Designing a Minibinder for an ArsR Family Regulator

The target is an ArsR family transcriptional regulator from Aureispira, or possibly one domain of it. Its binding site is a largely helical surface of leucines, alanines and cysteines, with some charged residues and a loop near the N-terminus.

Target sequence: MKEEIKIEKKTSLSPDQLEFAASILKAVAHPIRLSILQLLDNEDRLSVNEICQRINSEQSLTSHHLSNMKLKGILGNKREGQRVYYYLKLPALNNLLSCLDTCVNCF

Starting binder, 89 residues: PSSVERKRMMILSGLLAFAMVAFPEGAEDPENDAFLKEGLAVSFEGTEEEADEMLDRFREMANSPDPEVRATGRKMMEFVEAMDEKLSQ

Here is the predicted structure of the unmutated complex.
């Protein structure tokens, strides 16, 4: 009794999930933030100083972007000694992360 | 990746470009927001037909007589084509 062989049993996106996904996409749609995400996709974690040096950006500006992405749940952080390390937190970003290599170079 | 999965990734890439252009100051625009959400739904779980229709809409934007819409659509298609090329290796 399999009349609908291709029934999509997976959860359809709710309006709240779409709102959240749109919020995340808008939050990462910035050249500096995309560069940060690309770095953290290639590394398990990086300190603020390491990120600043890799993207050649001023520390207070970089910290602002990192804090904002942490508040939105995109990144996590952890203090170890005198250093704060950032890492990717949302596994649901895998599809977006696949886009990063091509997207960063377009801007 | 399957054919539909490729198209979904291409759509997501185009939507990233759209978001960068359409929401530069955090400005809220209900029509742009609705378009973004519609595109995200297709990129996450759209059928191949729905993905083809969405990509056609991106191309229509890139050929719009409205110069602002046309510029946005052309940026989106740059991202779409870059992703398509990456996935065709």
């Amino acid at each position: 009794m399999k009349e609908e062989i291709k029934i999509e049993k997976k959860t359809s996106l709710s309006p709240d999930q779409l709102e959240f996904a749109a919020s995340i996409l808008k939050a990462v749609a910035h050249p500096i933030r995309l560069s940060i995400l690309q770095l953290l996709d290639n590394e398990d974690r990086l300190s603020v100083n390491e990120i600043c040096q890799r993207i050649n950006s001023e520390q207070s500006l970089t910290s602002h972007h990192l804090s904002n992405m942490k508040l939105k749940g995109i990144l996590g952080n952890k203090r170890e000694g005198q250093r704060v390390y950032y890492y990717l937190k949302l596994p649901a970003l895998n599809n977006l992360l696949s886009c990063l290599d091509t997207c960063v170079n377009c801007f | 990746p399957s054919s539909v999965e490729r198209k979904r990734m291409m759509i997501l890439s185009g939507l990233l470009a759209f978001a960068m252009v359409a929401f530069p100051e955090g400005a809220e625009d209900p029509e742009n927001d609705a378009f973004l959400k519609e595109g995200l739904a297709v990129s996450f779980e759209g059928t191949e037909e729905e993905a083809d229709e969405m990509l056609d809409r991106f191309r229509e934007m890139a050929n719009s007589p409205d110069p602002e819409v046309r510029a946005t659509g052309r940026k989106m298609m740059e991202f779409v084509e870059a992703m398509d090329e990456k996935l065709s290796q």

The binder meets this site mainly through three helices. Helix 1 sets Leu12, Leu16 and Met20 against mostly nonpolar residues. Helix 2 runs along the target from Lys26 to Ser12, and helix 4 covers the target's Cys99, Cys103 and Cys106.

All structures here are predicted, and all outcomes are computed from their interfaces rather than measured. Each variant substitutes binder residues in the working design, the best design so far, and is compared with it.

1. Changing methionine 9 to serine is computed to be neutral. Met9, on helix 1, only grazes the target's Ser98 and Cys99, and the smaller, polar serine still brushes Cys99. The long side chain seems to contribute little here. The starting binder remains the working design.

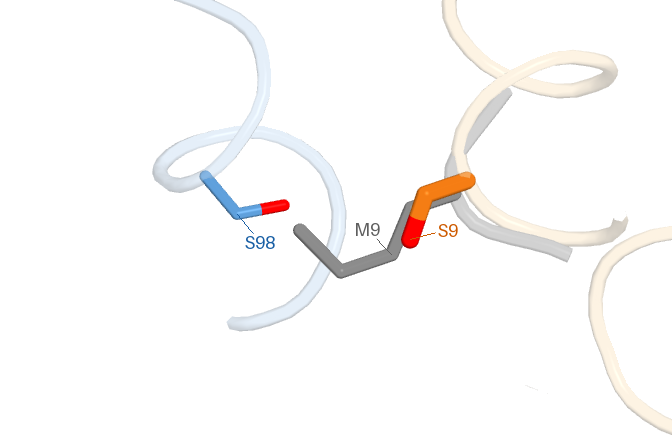
Methionine 9 to serine beside target Ser98, with the old side chain in gray, the new one in orange and the target in blue. In every panel, a dashed line is a polar contact in that particular model; the text counts only contacts that most of the models share.

2. The substitution of methionine 83 to asparagine comes out about level in the prediction. On helix 4, nonpolar contact with target Cys99 gives way to a hydrogen bond with target Thr102. One interaction may roughly pay for the other, and the working design keeps its methionine.

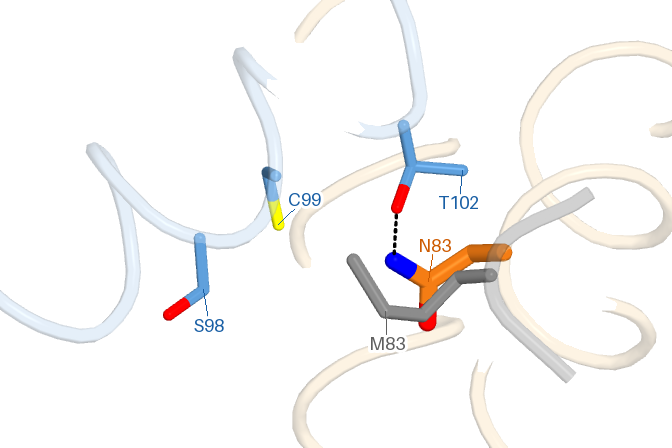
Methionine 83 to asparagine, with target Ser98, Cys99 and Thr102.

3. Changing glutamate 45 to proline is computed to be strongly unfavorable. Glu45, on helix 2, lies against target Ser12 and hydrogen-bonds to the backbone of target Leu13. The variant cannot be placed reliably on the target, so it has no contacts to compare. Proline lacks the backbone amide hydrogen that a helix uses, making a distorted helix 2 a plausible cause.

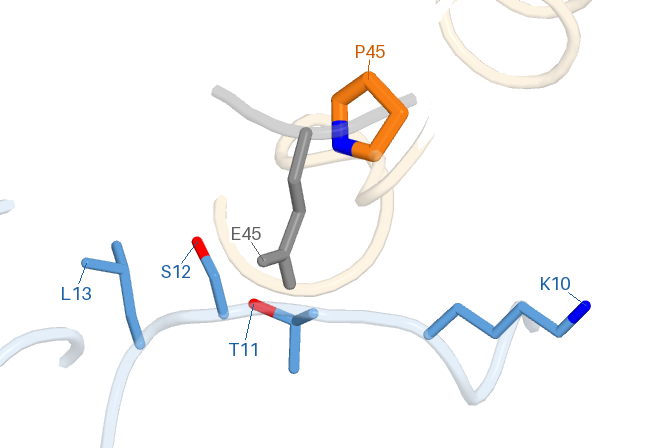
Glutamate 45 to proline, beside the target's Lys10 through Leu13.

4. A variant combining leucine 16 to arginine, methionine 20 to tyrosine and alanine 41 to aspartate comes out far behind in the prediction. Leu16 sits among the target's Leu25, Ala29, Leu34, Leu96 and Cys103. Met20 covers target Ala29, His30, Pro31 and Phe107, while Ala41, on helix 2, meets target Leu18. No dependable complex emerges for the variant. Burying charges against nonpolar residues is probably costly, though the three effects cannot be separated.

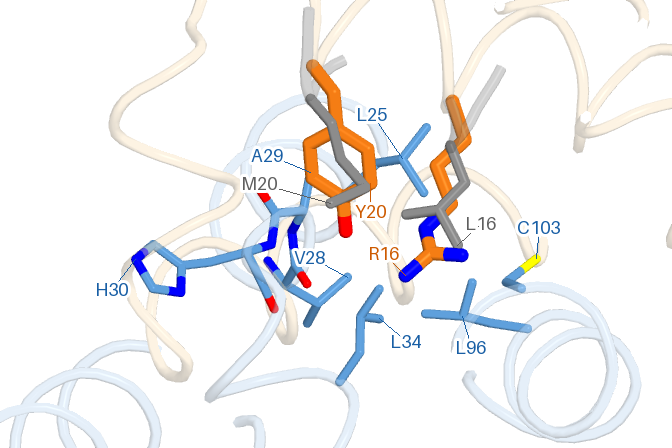
Leucine 16 to arginine and methionine 20 to tyrosine, overlaid on the working design's pose near target Leu25, Ala29, His30 and Leu34.

5. Together, methionine 20 to phenylalanine, aspartate 33 to glutamate and glutamate 45 to tryptophan are computed to be highly unfavorable. Phe20 keeps methionine's partners and adds target Leu34, and Glu33, on helix 2, preserves the salt bridge to target Lys26. Trp45 rests on target Leu13 without the former hydrogen bond. Elsewhere, binder Leu16 loses target Leu34 and Cys103, and binder Ala41 loses target Leu18. The bulky rings may be prying neighboring side chains off the surface.

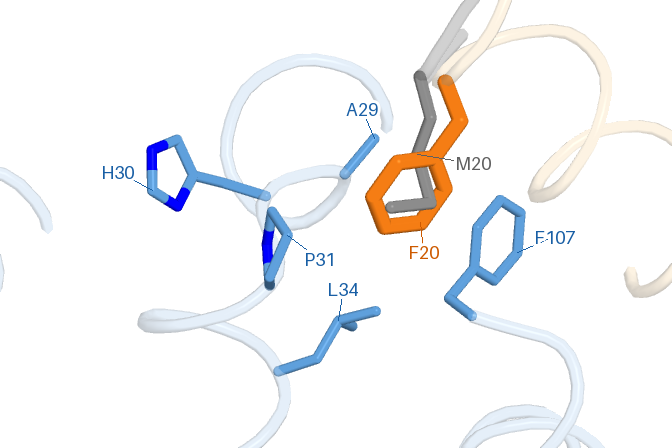
Methionine 20 to phenylalanine, with target Ala29, His30, Pro31, Leu34 and Phe107.

6. Changing phenylalanine 79 to valine is computed to be favorable. Both residues reach from helix 4 to the target's Cys103 and Cys106. The gains appear on helix 1, where binder Met9, Ser13 and Ala17 now meet target Asn95, Cys99 and Phe107, respectively. A smaller side chain may therefore let another helix settle closer. This variant becomes the working design.

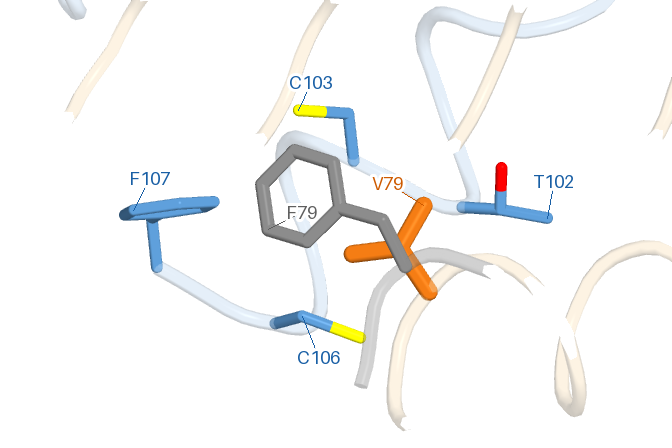
Phenylalanine 79 to valine, with target Thr102, Cys103, Cys106 and Phe107.

7. With leucine 12 to phenylalanine, leucine 16 to lysine and glutamate 45 to arginine, the binder comes out far behind in the prediction. Beforehand, Leu12 touches target Asn95 and Cys99, Leu16 fills the nonpolar patch around target Leu34, and Glu45 holds the target's N-terminal loop. The variant's position on the target is uncertain. A charge at position 16 is again a suspect, although either accompanying substitution could contribute.

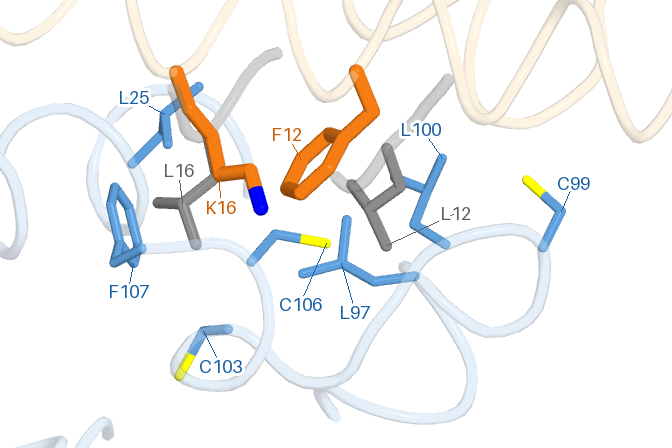
Leucine 16 to lysine and leucine 12 to phenylalanine, near target Leu25, Cys99, Leu100 and Cys103.

8. On its own, leucine 16 to glutamine is computed to be strongly unfavorable. Gln16 retains the target's Leu96 and Cys103 but gives up Leu25, Ala29 and Leu34. This variant isolates position 16. Glutamine is close to leucine in size, so the likely problem is chemical: its amide must shed water to enter a patch that offers few hydrogen-bond partners.

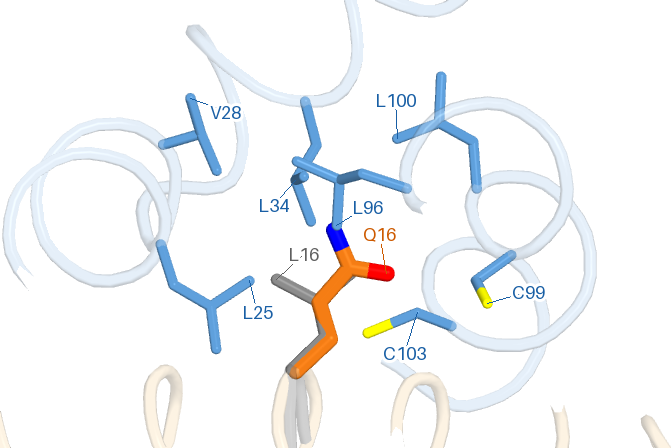
Leucine 16 to glutamine, among target Leu25, Leu34, Leu96 and Cys103.

9. The combination of phenylalanine 23 to tyrosine, phenylalanine 44 to leucine and glutamate 45 to leucine comes out ahead in the prediction. Tyr23, in a binder loop, stays against target Lys26. On helix 2, Leu44 keeps target Leu13 and Leu93 but releases Ala21, while Leu45 lies against target Ser12 and Leu13 without glutamate's hydrogen bond. Binder Leu40 gains target Leu93, and binder Asp33 is no longer close to the like-charged target Glu19. Better nonpolar fit and less repulsion may both help, but no single substitution can take the credit. All three enter the working design.

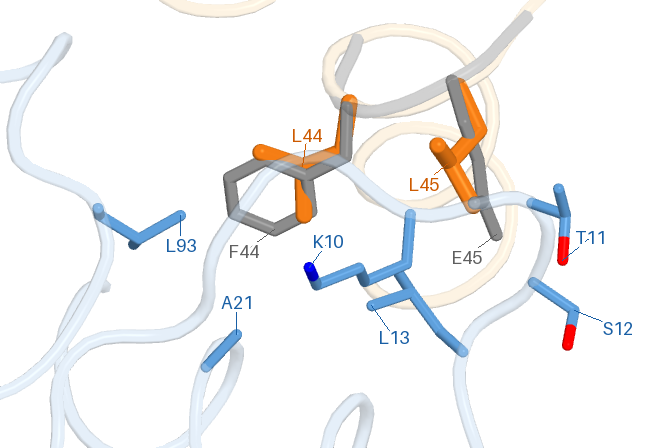
Glutamate 45 to leucine and phenylalanine 44 to leucine, with target Ser12, Leu13, Ala21 and Leu93.

10. Changing leucine 12 to glutamate, alanine 17 to glutamate and alanine 41 to valine is computed to be very unfavorable. In the working design, Leu12 contacts target Asn95, Leu96 and Cys99, Ala17 contacts target Phe107, and Ala41 contacts target Leu18. The variant finds no convincing bound arrangement. The new carboxylates probably suit the nonpolar face of helix 1 poorly, while the valine's role is unknown.

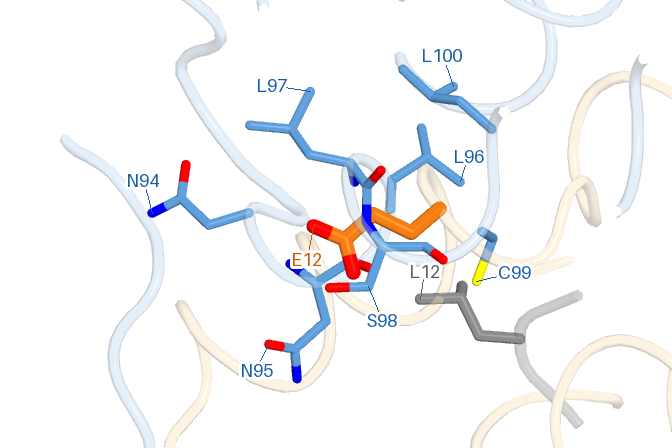
Leucine 12 to glutamate, overlaid on the working design's pose near target Asn95, Leu96 and Cys99.

11. A variant with leucine 16 to valine, alanine 17 to isoleucine and glutamate 28 to glutamine comes out behind in the prediction. Val16 still reaches target Leu25, Leu34 and Cys103, but not Ala29 or Leu96. Ile17 stays on target Phe107 as binder Val21 loses it, and binder loop position 28 has no consistent partner in either form. Valine may be too short to fill the patch, and isoleucine may crowd its neighbor.

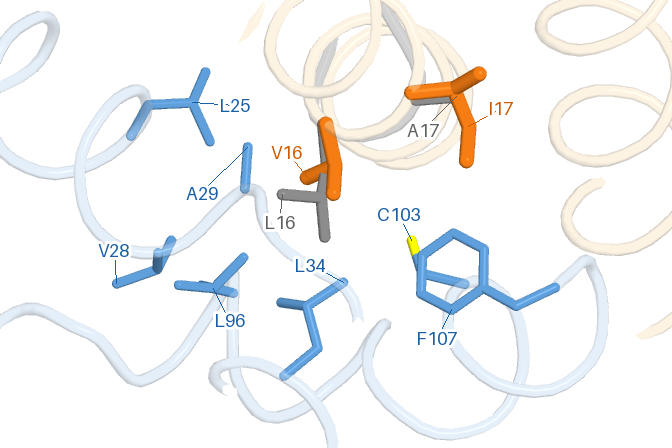
Leucine 16 to valine and alanine 17 to isoleucine, with target Leu25, Ala29, Leu34, Leu96 and Phe107.

12. Taken together, alanine 19 to leucine, glutamate 78 to aspartate and lysine 86 to glutamate are computed to be strongly unfavorable. Leu19, on helix 1, presses on target Leu25, Lys26 and Ala29, a stretch that alanine hardly reaches. However, binder Leu36, Leu40 and Ala41 lose target Leu25, Leu93 and Leu18, respectively. On helix 4, Asp78 draws back from target Cys106, and Glu86 lacks lysine's hydrogen bond to the backbone of target Ser98. These scattered losses appear to outweigh the local gain.

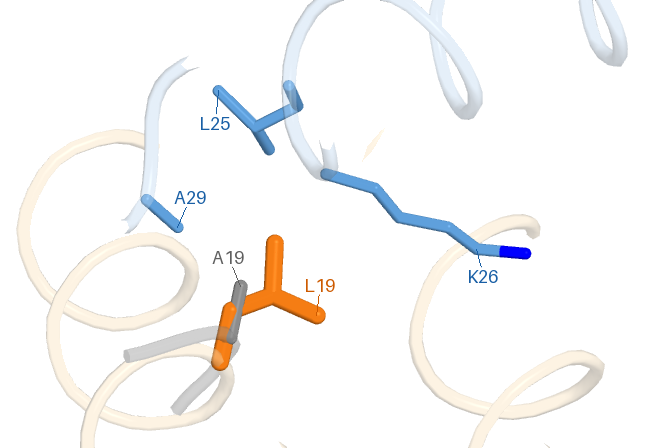
Alanine 19 to leucine, with target Leu25, Lys26 and Ala29.

13. The set of leucine 16 to alanine, leucine 40 to phenylalanine and alanine 82 to valine comes out far behind in the prediction. Leu16 occupies its nonpolar patch, Leu40 fits against target Ala21, Ala22, Leu25 and Leu93, and Ala82, on helix 4, skims target Thr102 and Cys106. The variant's placement is too uncertain to supply new contacts. A cavity at position 16 and crowding at position 40 are both reasonable guesses.

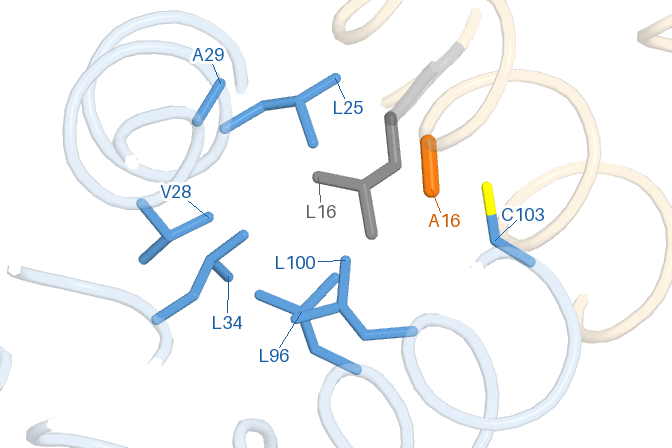
Leucine 16 to alanine, among target Leu25, Ala29, Leu34, Leu96 and Cys103.

14. Changing methionine 9 to leucine, methionine 20 to glutamate and lysine 86 to leucine is computed to be highly unfavorable. Glu20 keeps target Ala29 and Phe107 but loses His30, Pro31 and Leu34. The whole binder shifts: Leu9 meets target Cys99 and Thr102, Leu86 lies on target Cys106 in place of lysine's hydrogen bond, and Leu16 trades target Leu96 for Leu100. A charge on the largely nonpolar surface facing position 20 may drive this movement.

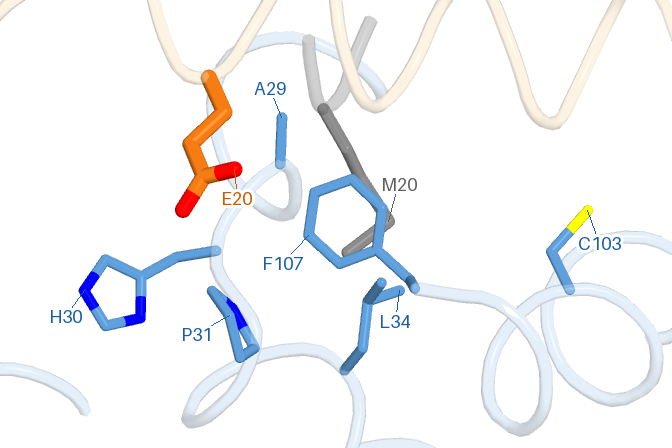
Methionine 20 to glutamate, with target Ala29, His30, Pro31, Leu34 and Phe107.

15. With lysine 37 to valine, leucine 45 to glutamate and glutamate 78 to isoleucine, the variant comes out behind in the prediction. Glu45 hydrogen-bonds to target Ser12 and Leu13, and Ile78 stays against target Cys106. Val37, on helix 2, touches target Leu18 and Glu19 but cannot form lysine's salt bridge to Glu19, and binder Leu40 and Leu44 both lose target Leu93. The added hydrogen bonds, which compete with water, apparently fail to repay these losses.

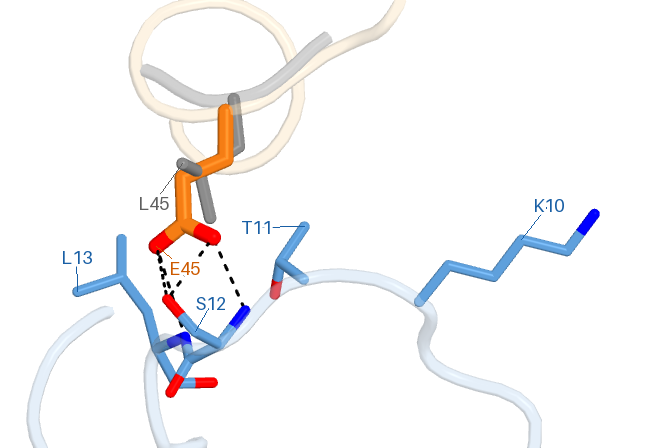
Leucine 45 to glutamate, beside target Lys10, Thr11, Ser12 and Leu13.

16. Changing methionine 9 to threonine leaves the prediction essentially unchanged. Met9 now lies against target Asn95, Ser98 and Cys99, whereas threonine only brushes the last two. As with serine, shortening this side chain seems to cost little, so a visible contact need not be an important one. The working design keeps Met9.

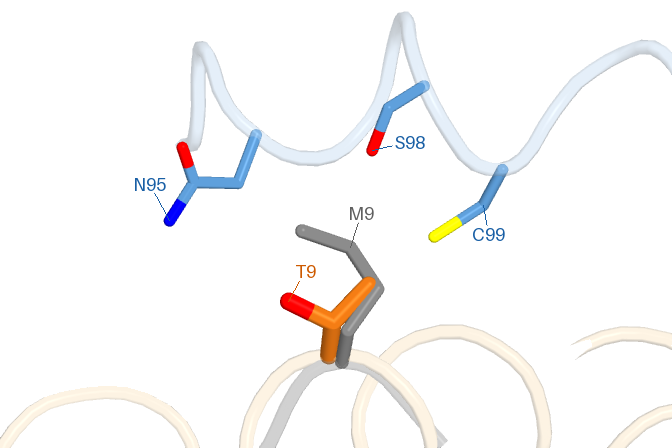
Methionine 9 to threonine, with target Asn95, Ser98 and Cys99.

17. The combination of methionine 20 to leucine, glutamate 78 to methionine and alanine 82 to tyrosine is computed to be unfavorable. Leu20 keeps most of methionine's partners but misses target Pro31, and Met78 remains on target Cys106. Tyr82 lies along target Thr102, Asn105 and Cys106 and hydrogen-bonds to Asn105. Meanwhile, binder Met9 loses target Ser98 and Cys99, and binder Leu40 loses target Leu93. Leucine's shorter reach or tyrosine's bulk could be responsible; the contacts do not settle which.

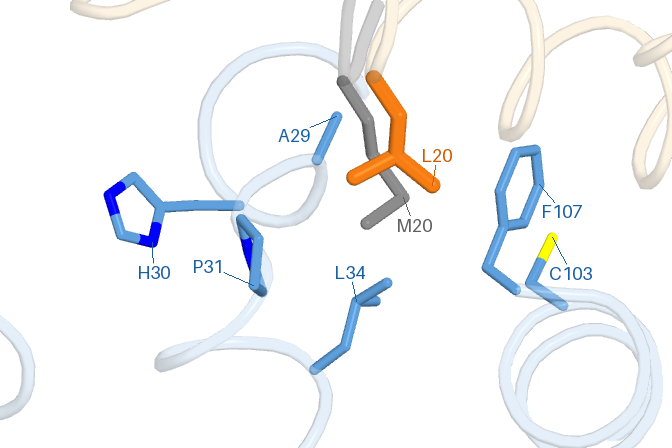
Methionine 20 to leucine, with target Ala29, His30, Pro31, Leu34 and Phe107.

The best design overall is variant 9, which comes out far ahead of the starting binder in the prediction. It carries phenylalanine 79 to valine from variant 6, along with phenylalanine 23 to tyrosine, phenylalanine 44 to leucine and glutamate 45 to leucine. Its interface is predicted with confidence.

Final sequence: PSSVERKRMMILSGLLAFAMVAYPEGAEDPENDAFLKEGLAVSLLGTEEEADEMLDRFREMANSPDPEVRATGRKMMEVVEAMDEKLSQ

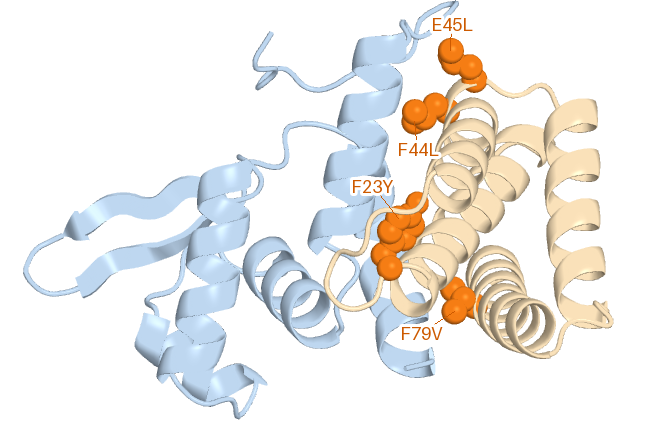
The final complex, with the target in pale blue, the binder in pale orange and the side chains that differ from the start as orange spheres.

For this target, the predictions favor a closely fitted nonpolar face on binder helix 1. Leu16 has the clearest support, bridging the target's Leu25, Ala29 and Leu34 to its Leu96 and Cys103. Every variant that replaces it falls behind, although only glutamine is tested alone. Binder Leu12 and the flexible Met20 also appear worth keeping, on the evidence of combined substitutions.

On binder helix 2, the favored design places leucines at 40, 44 and 45, toward the target's Leu93 and Leu13, and keeps Asp33 and Lys37 paired with the target's Lys26 and Glu19. On helix 4, the predictions prefer compact valine to phenylalanine at 79. Binder position 9 tolerates small polar residues, and position 83 accepts asparagine in the starting design.

The predictions argue against proline at binder position 45, against polar or shortened side chains at 16 and, less directly, against charges at 12, 17 and 20. They also counsel caution with added bulk or hydrogen bonds that come at the expense of the existing nonpolar fit.